The target is the SMI1/KNR4 family protein SUKH-1 from Weeksellaceae.

Target sequence: MTVEYLKIFLKYPRIDEDINKGVPEKEIELLEQAYNNSKPFPKVLKELIFLAGNYCFAVDYSIYDSPFEMQDQERLELLELHKLIIPRPFFFICLASYGLPLFIFLDEGDNPSLNQLEENPIPEKYFRRVNGTLPELIKLRISNHLKGFSMF

Starting minibinder sequence: GKEEVDELEEEAEEFIENVDELDLLEAFQENQNLLISTQELKIEFKDDEEAMERLDKIIEELIEVAKEKYGNFPKELLKQYAN

Here is the predicted structure of the unmutated complex.
Amino acid sequence: MTVEYLKIFLKYPRIDEDINKGVPEKEIELLEQAYNNSKPFPKVLKELIFLAGNYCFAVDYSIYDSPFEMQDQERLELLELHKLIIPRPFFFICLASYGLPLFIFLDEGDNPSLNQLEENPIPEKYFRRVNGTLPELIKLRISNHLKGFSMF
Amino acid sequence: GKEEVDELEEEAEEFIENVDELDLLEAFQENQNLLISTQELKIEFKDDEEAMERLDKIIEELIEVAKEKYGNFPKELLKQYAN
């Protein structure tokens, strides 16, 4: 896979003892079938999963063992707690500070903006735009660590 | 005027009755499509208490199908891939 957006992970494949662990392209194709109606994911998301889909030191998959488990559990939580279905193809990326999920829409190009789920989401207003993209978030977190600050 | 709700109820009932005959990916995708359609009708009929009650029941039934049939969907899909 040619890496275009997440080249920062080629420069820093590890931070201290934490090493990113990726997912084979064939498993990414299964995720595309399940969550994007067999259409290709945004390139930045393919790169994230390929390079760091099983473990990422700069993206908090929280208590989940994988981004697969995160999708399943967080989507079910939206249904059970909030009676909410997001009516566009989307993918949860991580939990933000204070536990609100960050996600991207899969129909906004190869490097879409991050979105954050509202605390009390309803169909008319369930998200807000975050000022930034996934590569920018990762770069910021790595930069913070290198300066001696917390990454998260 | 509630013909759209009647049609969605019939479609959802048919899906639920036949979900065991669908491939896992097909069942997951159809369940999601029905949930989206139901949510769209809830927006349209938000001031109609009877319609809202019927649409909420459909959502509850589709949630139960999701929990019973593919609560571990990505893991089950990967099993098909592994063999």

All structures and changes in binding described here are computed, and none has been confirmed by measurement.

With Lys67→Glu in the binder's third helix, predicted binding worsens. The lysine lies against target Leu76 and Glu80 and forms a salt bridge with the latter. The variant cannot be placed reliably on the target, but exchanging that ion pair for two neighbouring acids is a likely cause.

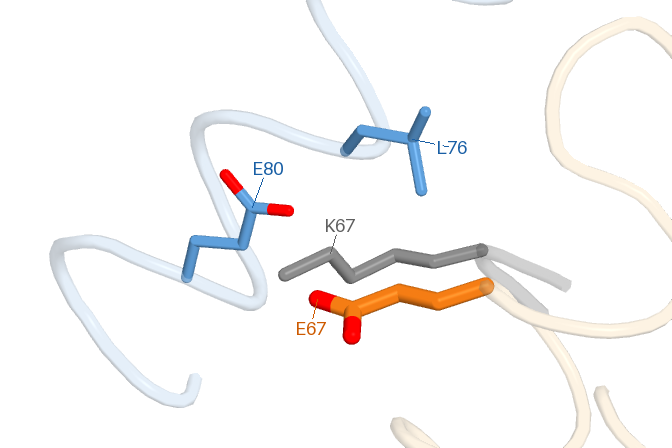
Lys67→Glu beside target Leu76 and Glu80, with the old side chain in gray, the new one in orange and target residues in blue. Only one of the repeated predictions is pictured each time, with dashes for its possible hydrogen bonds; only those that persist from model to model count as bonds in the text.

Under Tyr70→Phe, in a binder loop, modelled affinity goes up. Either ring only grazes target Asp72, so local contacts do not explain why removing the hydroxyl helps. Nearby, binder Phe73 gains a contact with target Tyr35, which suggests an indirect effect. This variant becomes the template, the design on which further mutations are made and against which they are judged.

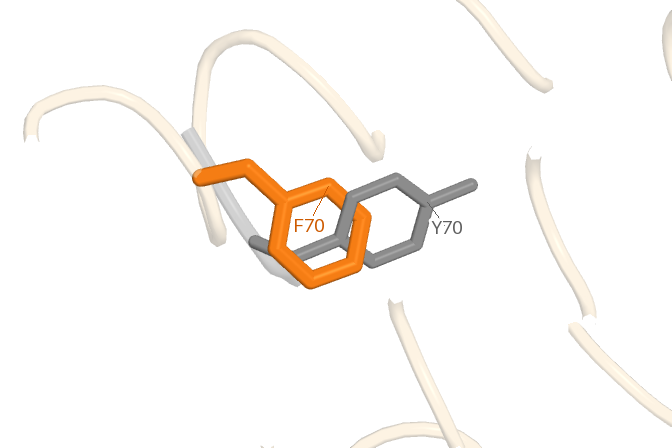
Tyr70→Phe, with no target residue close enough to be drawn.

Phe73→Lys, in the binder's fourth helix, is expected to weaken the complex greatly. The phenylalanine rests on target Ala34 and Tyr35 while its backbone hydrogen-bonds to target Asp72. With lysine, no trustworthy binding geometry emerges. Presumably a charged amine is poorly accommodated against this largely nonpolar patch.

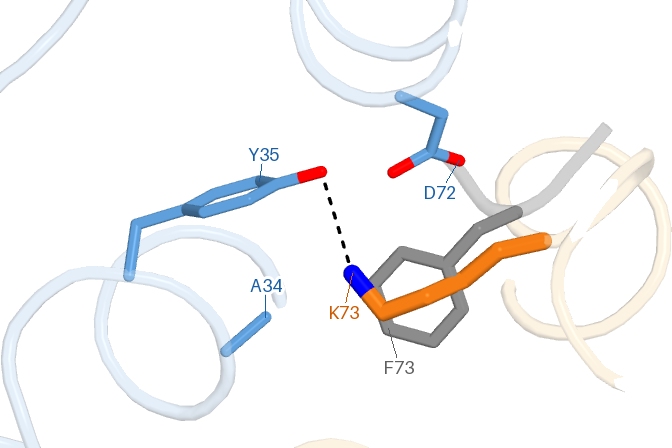
Phe73→Lys with target Ala34, Tyr35 and Asp72.

For Phe73→Leu, the computed result is a loss of binding relative to the template. Leucine keeps the backbone hydrogen bond to target Asp72 but no longer reaches Ala34 or Tyr35. Binder Leu77 and Leu78 also lose their respective contacts with target Leu30 and Leu31. New contacts elsewhere, including binder Pro74 on target Leu31, apparently do not make up for the altered seating of this helix.

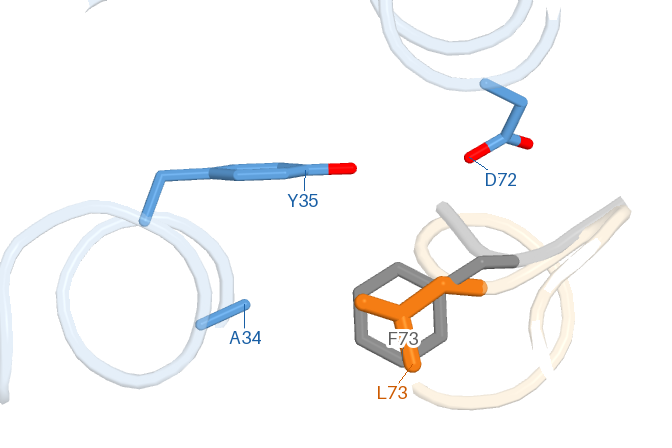
Phe73→Leu with target Ala34, Tyr35 and Asp72.

With Ile59→Phe, in the third helix, the modelled complex seems far more tightly bound. Isoleucine only brushes target Ile85, whereas the longer, flat phenylalanine lies against both Ile85 and Lys83. The binder's second helix also engages more fully, with Ile36 meeting target Pro87, and Gln39 and Ile43 meeting target Pro123. The ring probably fills a gap and helps both helices settle on this target loop. Phe59 joins Phe70 in the template.

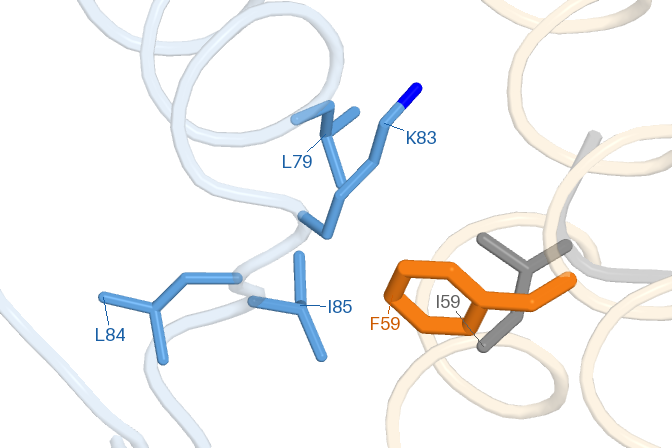
Ile59→Phe among target Leu79, Lys83, Leu84 and Ile85.

Compared with the template, the binder carrying Gln39→Glu shows a large loss of predicted affinity. From the second helix, Gln39 hydrogen-bonds to the backbone of target Ile85 and nestles against Ile85 and Pro123. Glutamate retains only the packing against Ile85, and binder Ile43 loses target Pro123 too. Since the two side chains have nearly the same shape, the likely trouble is chemical: a carboxylate cannot donate a hydrogen bond and is costly to shield from water.

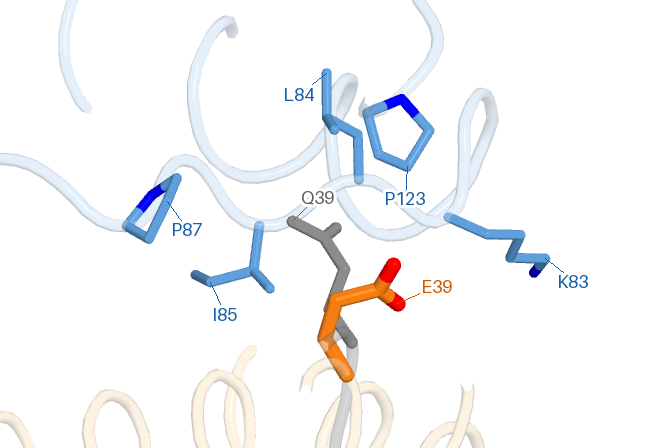
Gln39→Glu with target Lys83, Leu84, Ile85, Pro87 and Pro123.

Predicted binding holds with Phe59→Tyr. Tyrosine stays against target Lys83 and trades the nonpolar contact with Ile85 for hydrogen bonds to the backbones of both residues. The new bonds may roughly repay the lost packing and the cost of desolvating a hydroxyl. The template keeps phenylalanine.

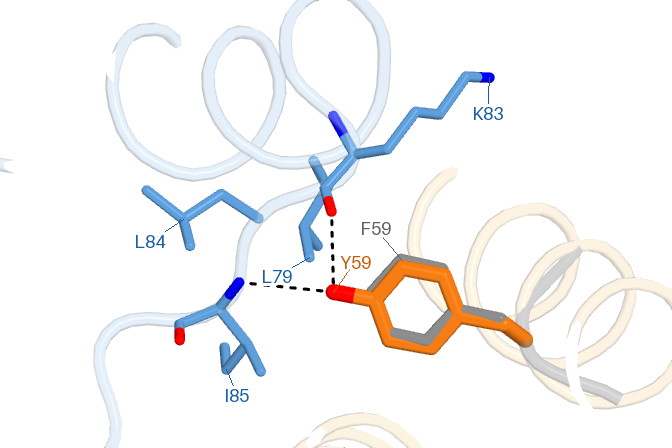
Phe59→Tyr among target Leu79, Lys83, Leu84 and Ile85.

Under Phe59→Lys, computed affinity goes down sharply. The new lysine still touches target Lys83 and Ile85, and even hydrogen-bonds to the Lys83 backbone. However, binder Ile36 comes away from target Ile85 and Pro87, and binder Gln39 loses its hydrogen bond to the Ile85 backbone. A flexible cation beside the target's own lysine seems to unsettle the neighbouring helix's hold on the loop.

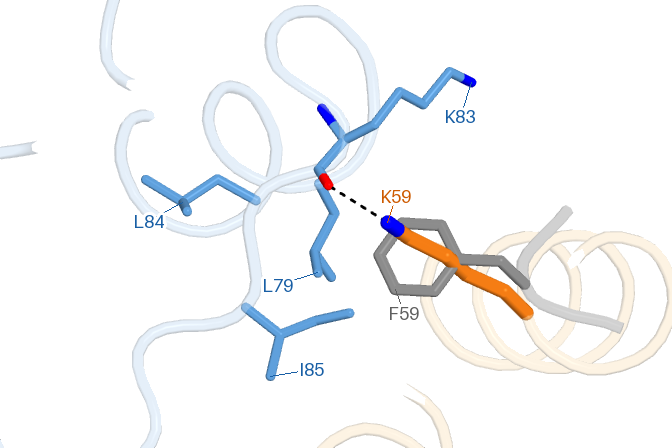
Phe59→Lys among target Leu79, Lys83, Leu84 and Ile85.

Gln29→Ser, in the second helix, is expected to leave the strength of the complex about the same. Glutamine hydrogen-bonds to the backbone of target Gln33, which the shorter serine scarcely reaches. Meanwhile binder Phe28 picks up target Ala34. Either that hydrogen bond is worth little or the added packing offsets it, and the mutation is not carried forward.

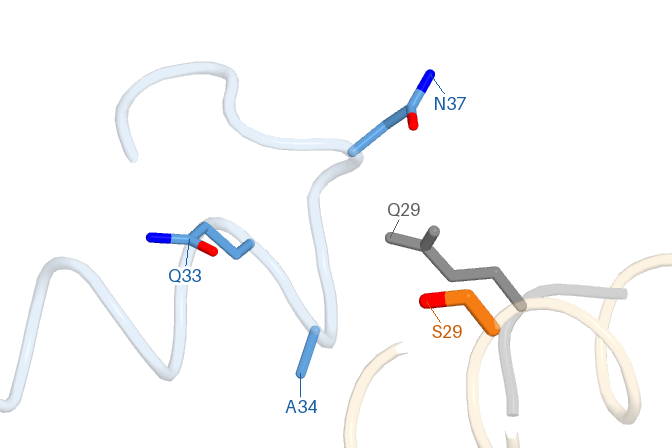
Gln29→Ser near target Gln33, Ala34 and Asn37.

For Phe59→Glu, the prediction is a loss of binding relative to the template. Glutamate remains against target Lys83 but gives up Ile85, and no salt bridge appears despite the opposite charges. The site seems to reward an aromatic surface more than a charge complementary to the lysine.

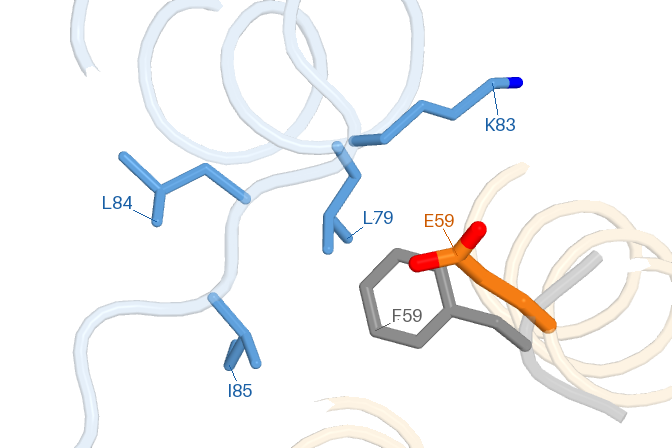
Phe59→Glu among target Leu79, Lys83, Leu84 and Ile85.

With Phe73→Ile, the modelled complex seems about as tightly bound as before. Isoleucine keeps the backbone hydrogen bond to target Asp72 and loses the contact with Ala34. Binder Pro74 shifts from target Asp72 to Leu31, and binder Gln29 gains a hydrogen bond to target Asn37. A ring is thus apparently dispensable here, although the template retains it. The contacts do not clearly explain why isoleucine fares better than leucine, which was tried before Phe59 was present.

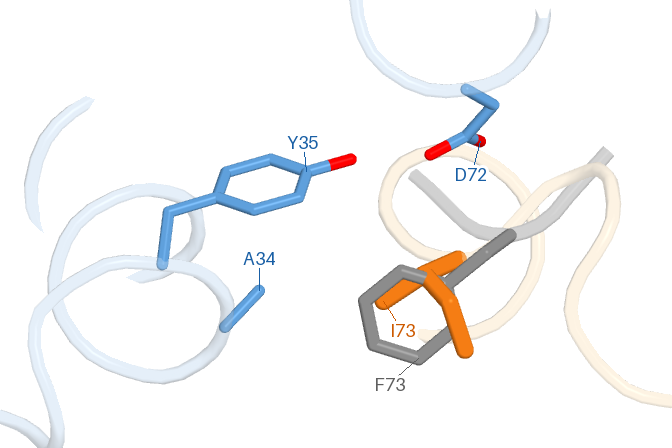
Phe73→Ile with target Ala34, Tyr35 and Asp72.

Against the template, the binder carrying Leu35→Val shows a large drop in predicted affinity. Leu35 extends from the second helix to target Leu79 and Ile85, bridging a helix and the loop that follows it. The valine variant has no dependable docked structure to inspect. Valine is also hydrophobic, so its shorter reach is a plausible cause, perhaps together with its lower helix propensity.

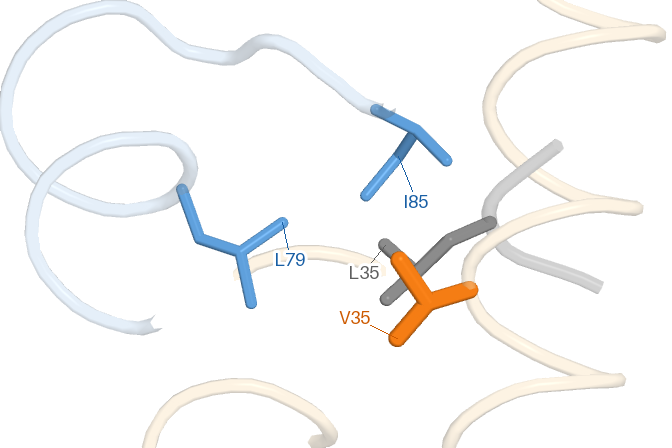
Leu35→Val beside target Leu79 and Ile85.

Computed binding holds with Ile43→Met, farther along the second helix. Both side chains touch target Pro123, and methionine extends to Glu124 as well. Laying a flexible chain against a charged residue probably adds little, and Ile43 stays in the template.

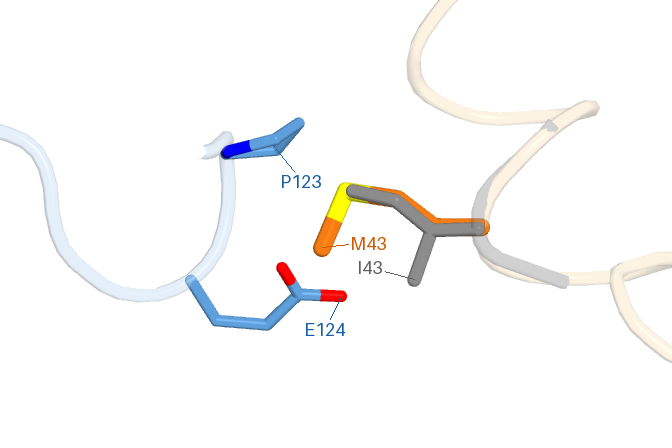
Ile43→Met beside target Pro123 and Glu124.

Under Gln39→Val, predicted affinity falls steeply. Valine touches target Lys83 and Ile85, but it cannot make glutamine's hydrogen bond to the Ile85 backbone and no longer meets Pro123. Binder Ile36 and Ile43 lose target Pro87 and Pro123, respectively, and the salt bridge from binder Glu60 to target Lys83 opens. These scattered losses suggest that the glutamine helps position the binder on the loop.

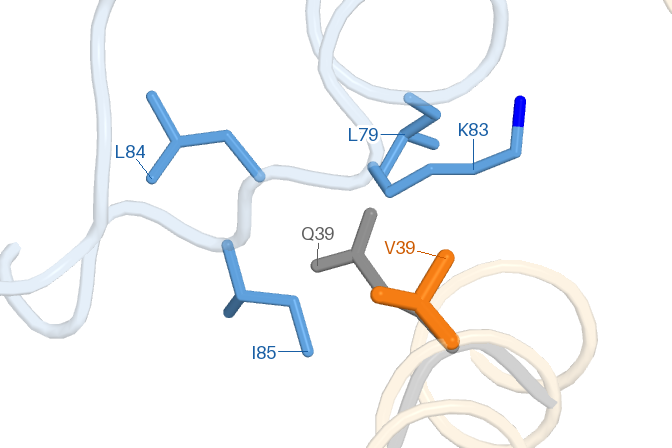
Gln39→Val, with the old binder laid onto the new pose, near target Leu79, Lys83, Leu84 and Ile85.

Gln39→Ala is expected to weaken the complex severely. Alanine still touches target Ile85, but the hydrogen bond disappears, as do the contacts of this helix with target Pro87 and Pro123. Binder Glu64 also comes close to the like-charged target Glu80. Because alanine is small, neutral and comfortable in a helix, the loss is most simply attributed to the missing glutamine interactions.

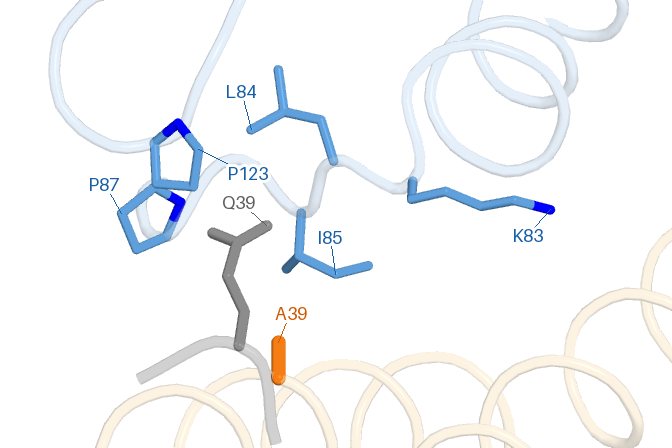
Gln39→Ala with target Lys83, Leu84, Ile85, Pro87 and Pro123.

For Glu60→Gly, in the third helix, computed binding is on a par with the template. The glutamate leans on target Lys83 and forms a salt bridge with it, while glycine makes no persistent contact. That ion pair may gain little over what the two charges already get from water.

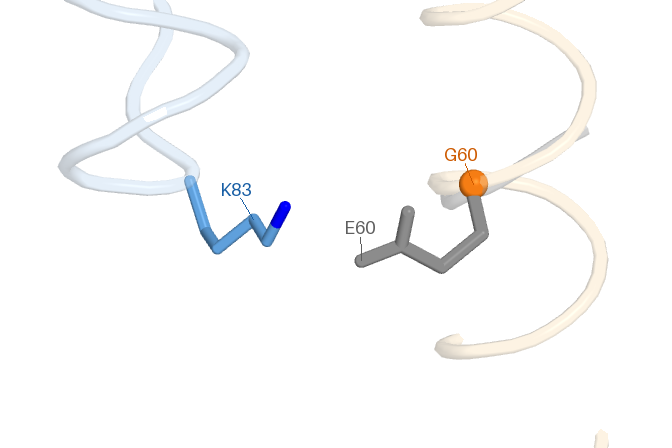
Glu60→Gly beside target Lys83.

With Glu60→Ser, the complex is predicted to be about as tightly bound as the template's. Serine likewise gives up target Lys83 without finding another lasting partner. Two different replacements thus agree that this salt bridge seems dispensable, though neither is carried forward.

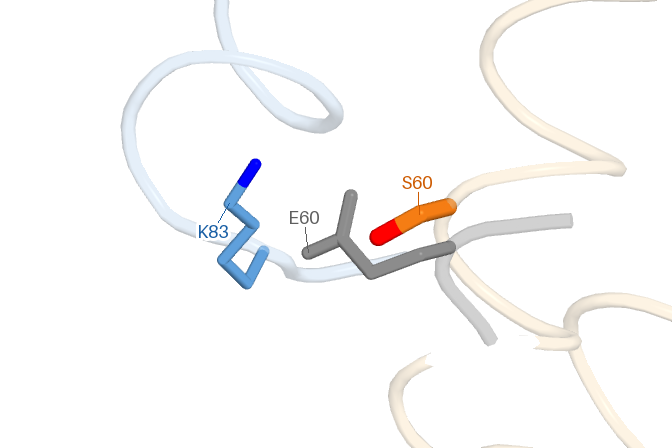
Glu60→Ser beside target Lys83.

Compared with the template, the binder carrying Leu78→Phe shows a gain in predicted affinity. From the fourth helix, leucine contacts target Glu27 and Leu30. Phenylalanine keeps Glu27 and exchanges Leu30 for target Leu31 and Phe68. Binder Pro74 also moves from target Asp72 to Leu31, and binder Phe28 gains target Ala34. The larger ring probably fits the hydrophobic surface between these two target helices better, and Phe78 enters the template.

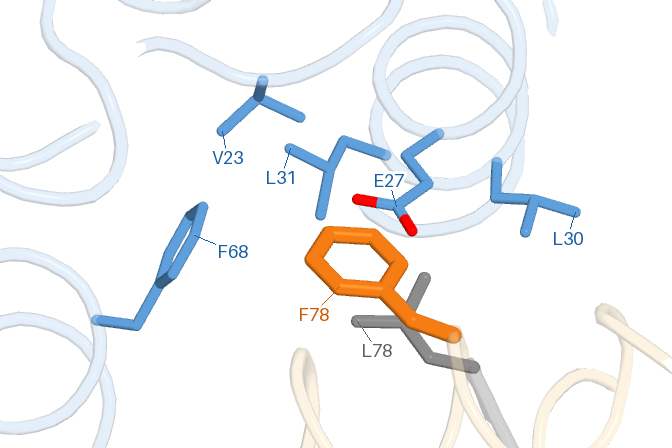
Leu78→Phe among target Val23, Glu27, Leu30, Leu31 and Phe68.

Modelled binding worsens with Gln39→Phe. The ring covers target Leu84, Ile85 and Pro123 but offers no hydrogen bond to the backbone. Binder Leu35 and Ile36 both lose target Ile85, and Ile36 also loses Pro87, as though the bulky ring crowds them out. The penalty is smaller than with glutamate, valine or alanine, perhaps because phenylalanine still reaches Pro123.

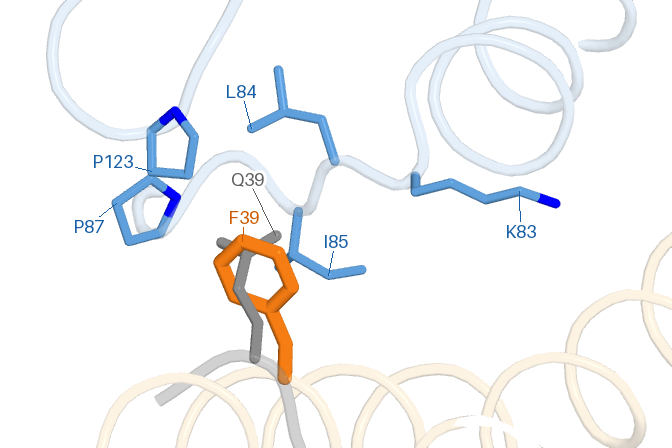
Gln39→Phe with target Lys83, Leu84, Ile85, Pro87 and Pro123.

The best design of the series combines Tyr70→Phe, Ile59→Phe and Leu78→Phe. It is predicted to bind far better than the starting minibinder, with a confidently modelled interface.

Final sequence: GKEEVDELEEEAEEFIENVDELDLLEAFQENQNLLISTQELKIEFKDDEEAMERLDKIFEELIEVAKEKFGNFPKELFKQYAN

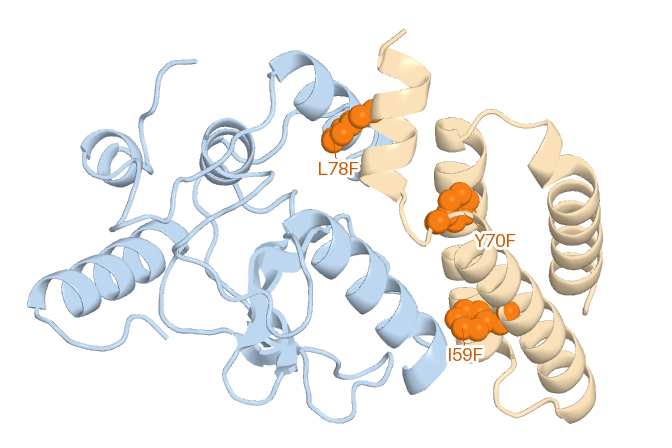
The whole final complex, with the target in pale blue, the binder in pale orange and side chains that differ from the start as orange spheres.

The predictions favor a binder that covers two largely hydrophobic regions of this target. The first comprises target Leu79, the loop from Lys83 to Pro87, and Pro123. Here the binder does best with an aromatic residue at 59, either phenylalanine or tyrosine, with leucine at 35, and with glutamine at 39 to hydrogen-bond to the backbone of target Ile85. Binder Ile36, Ile43 and Ile63 supply the surrounding packing, and Lys67 provides a positive partner for target Glu80.

The second region comprises target Leu30, Leu31, Ala34, Tyr35 and Phe68. Against it the predictions favor phenylalanine at binder position 78 and phenylalanine or isoleucine at 73, with Leu25, Phe28, Pro74, Leu77 and Tyr81 completing the binder's face. Phenylalanine is also preferred to tyrosine at loop position 70, despite making little direct contact.

The changes to avoid in the binder, as modelled, are a charge of either sign or a return to isoleucine at 59, lysine or leucine at 73, valine at 35, a reversed charge at 67, and any of the tested replacements for Gln39. There is more freedom at 29, 43 and 60, where the substitutions tried alter visible contacts yet leave predicted binding about the same.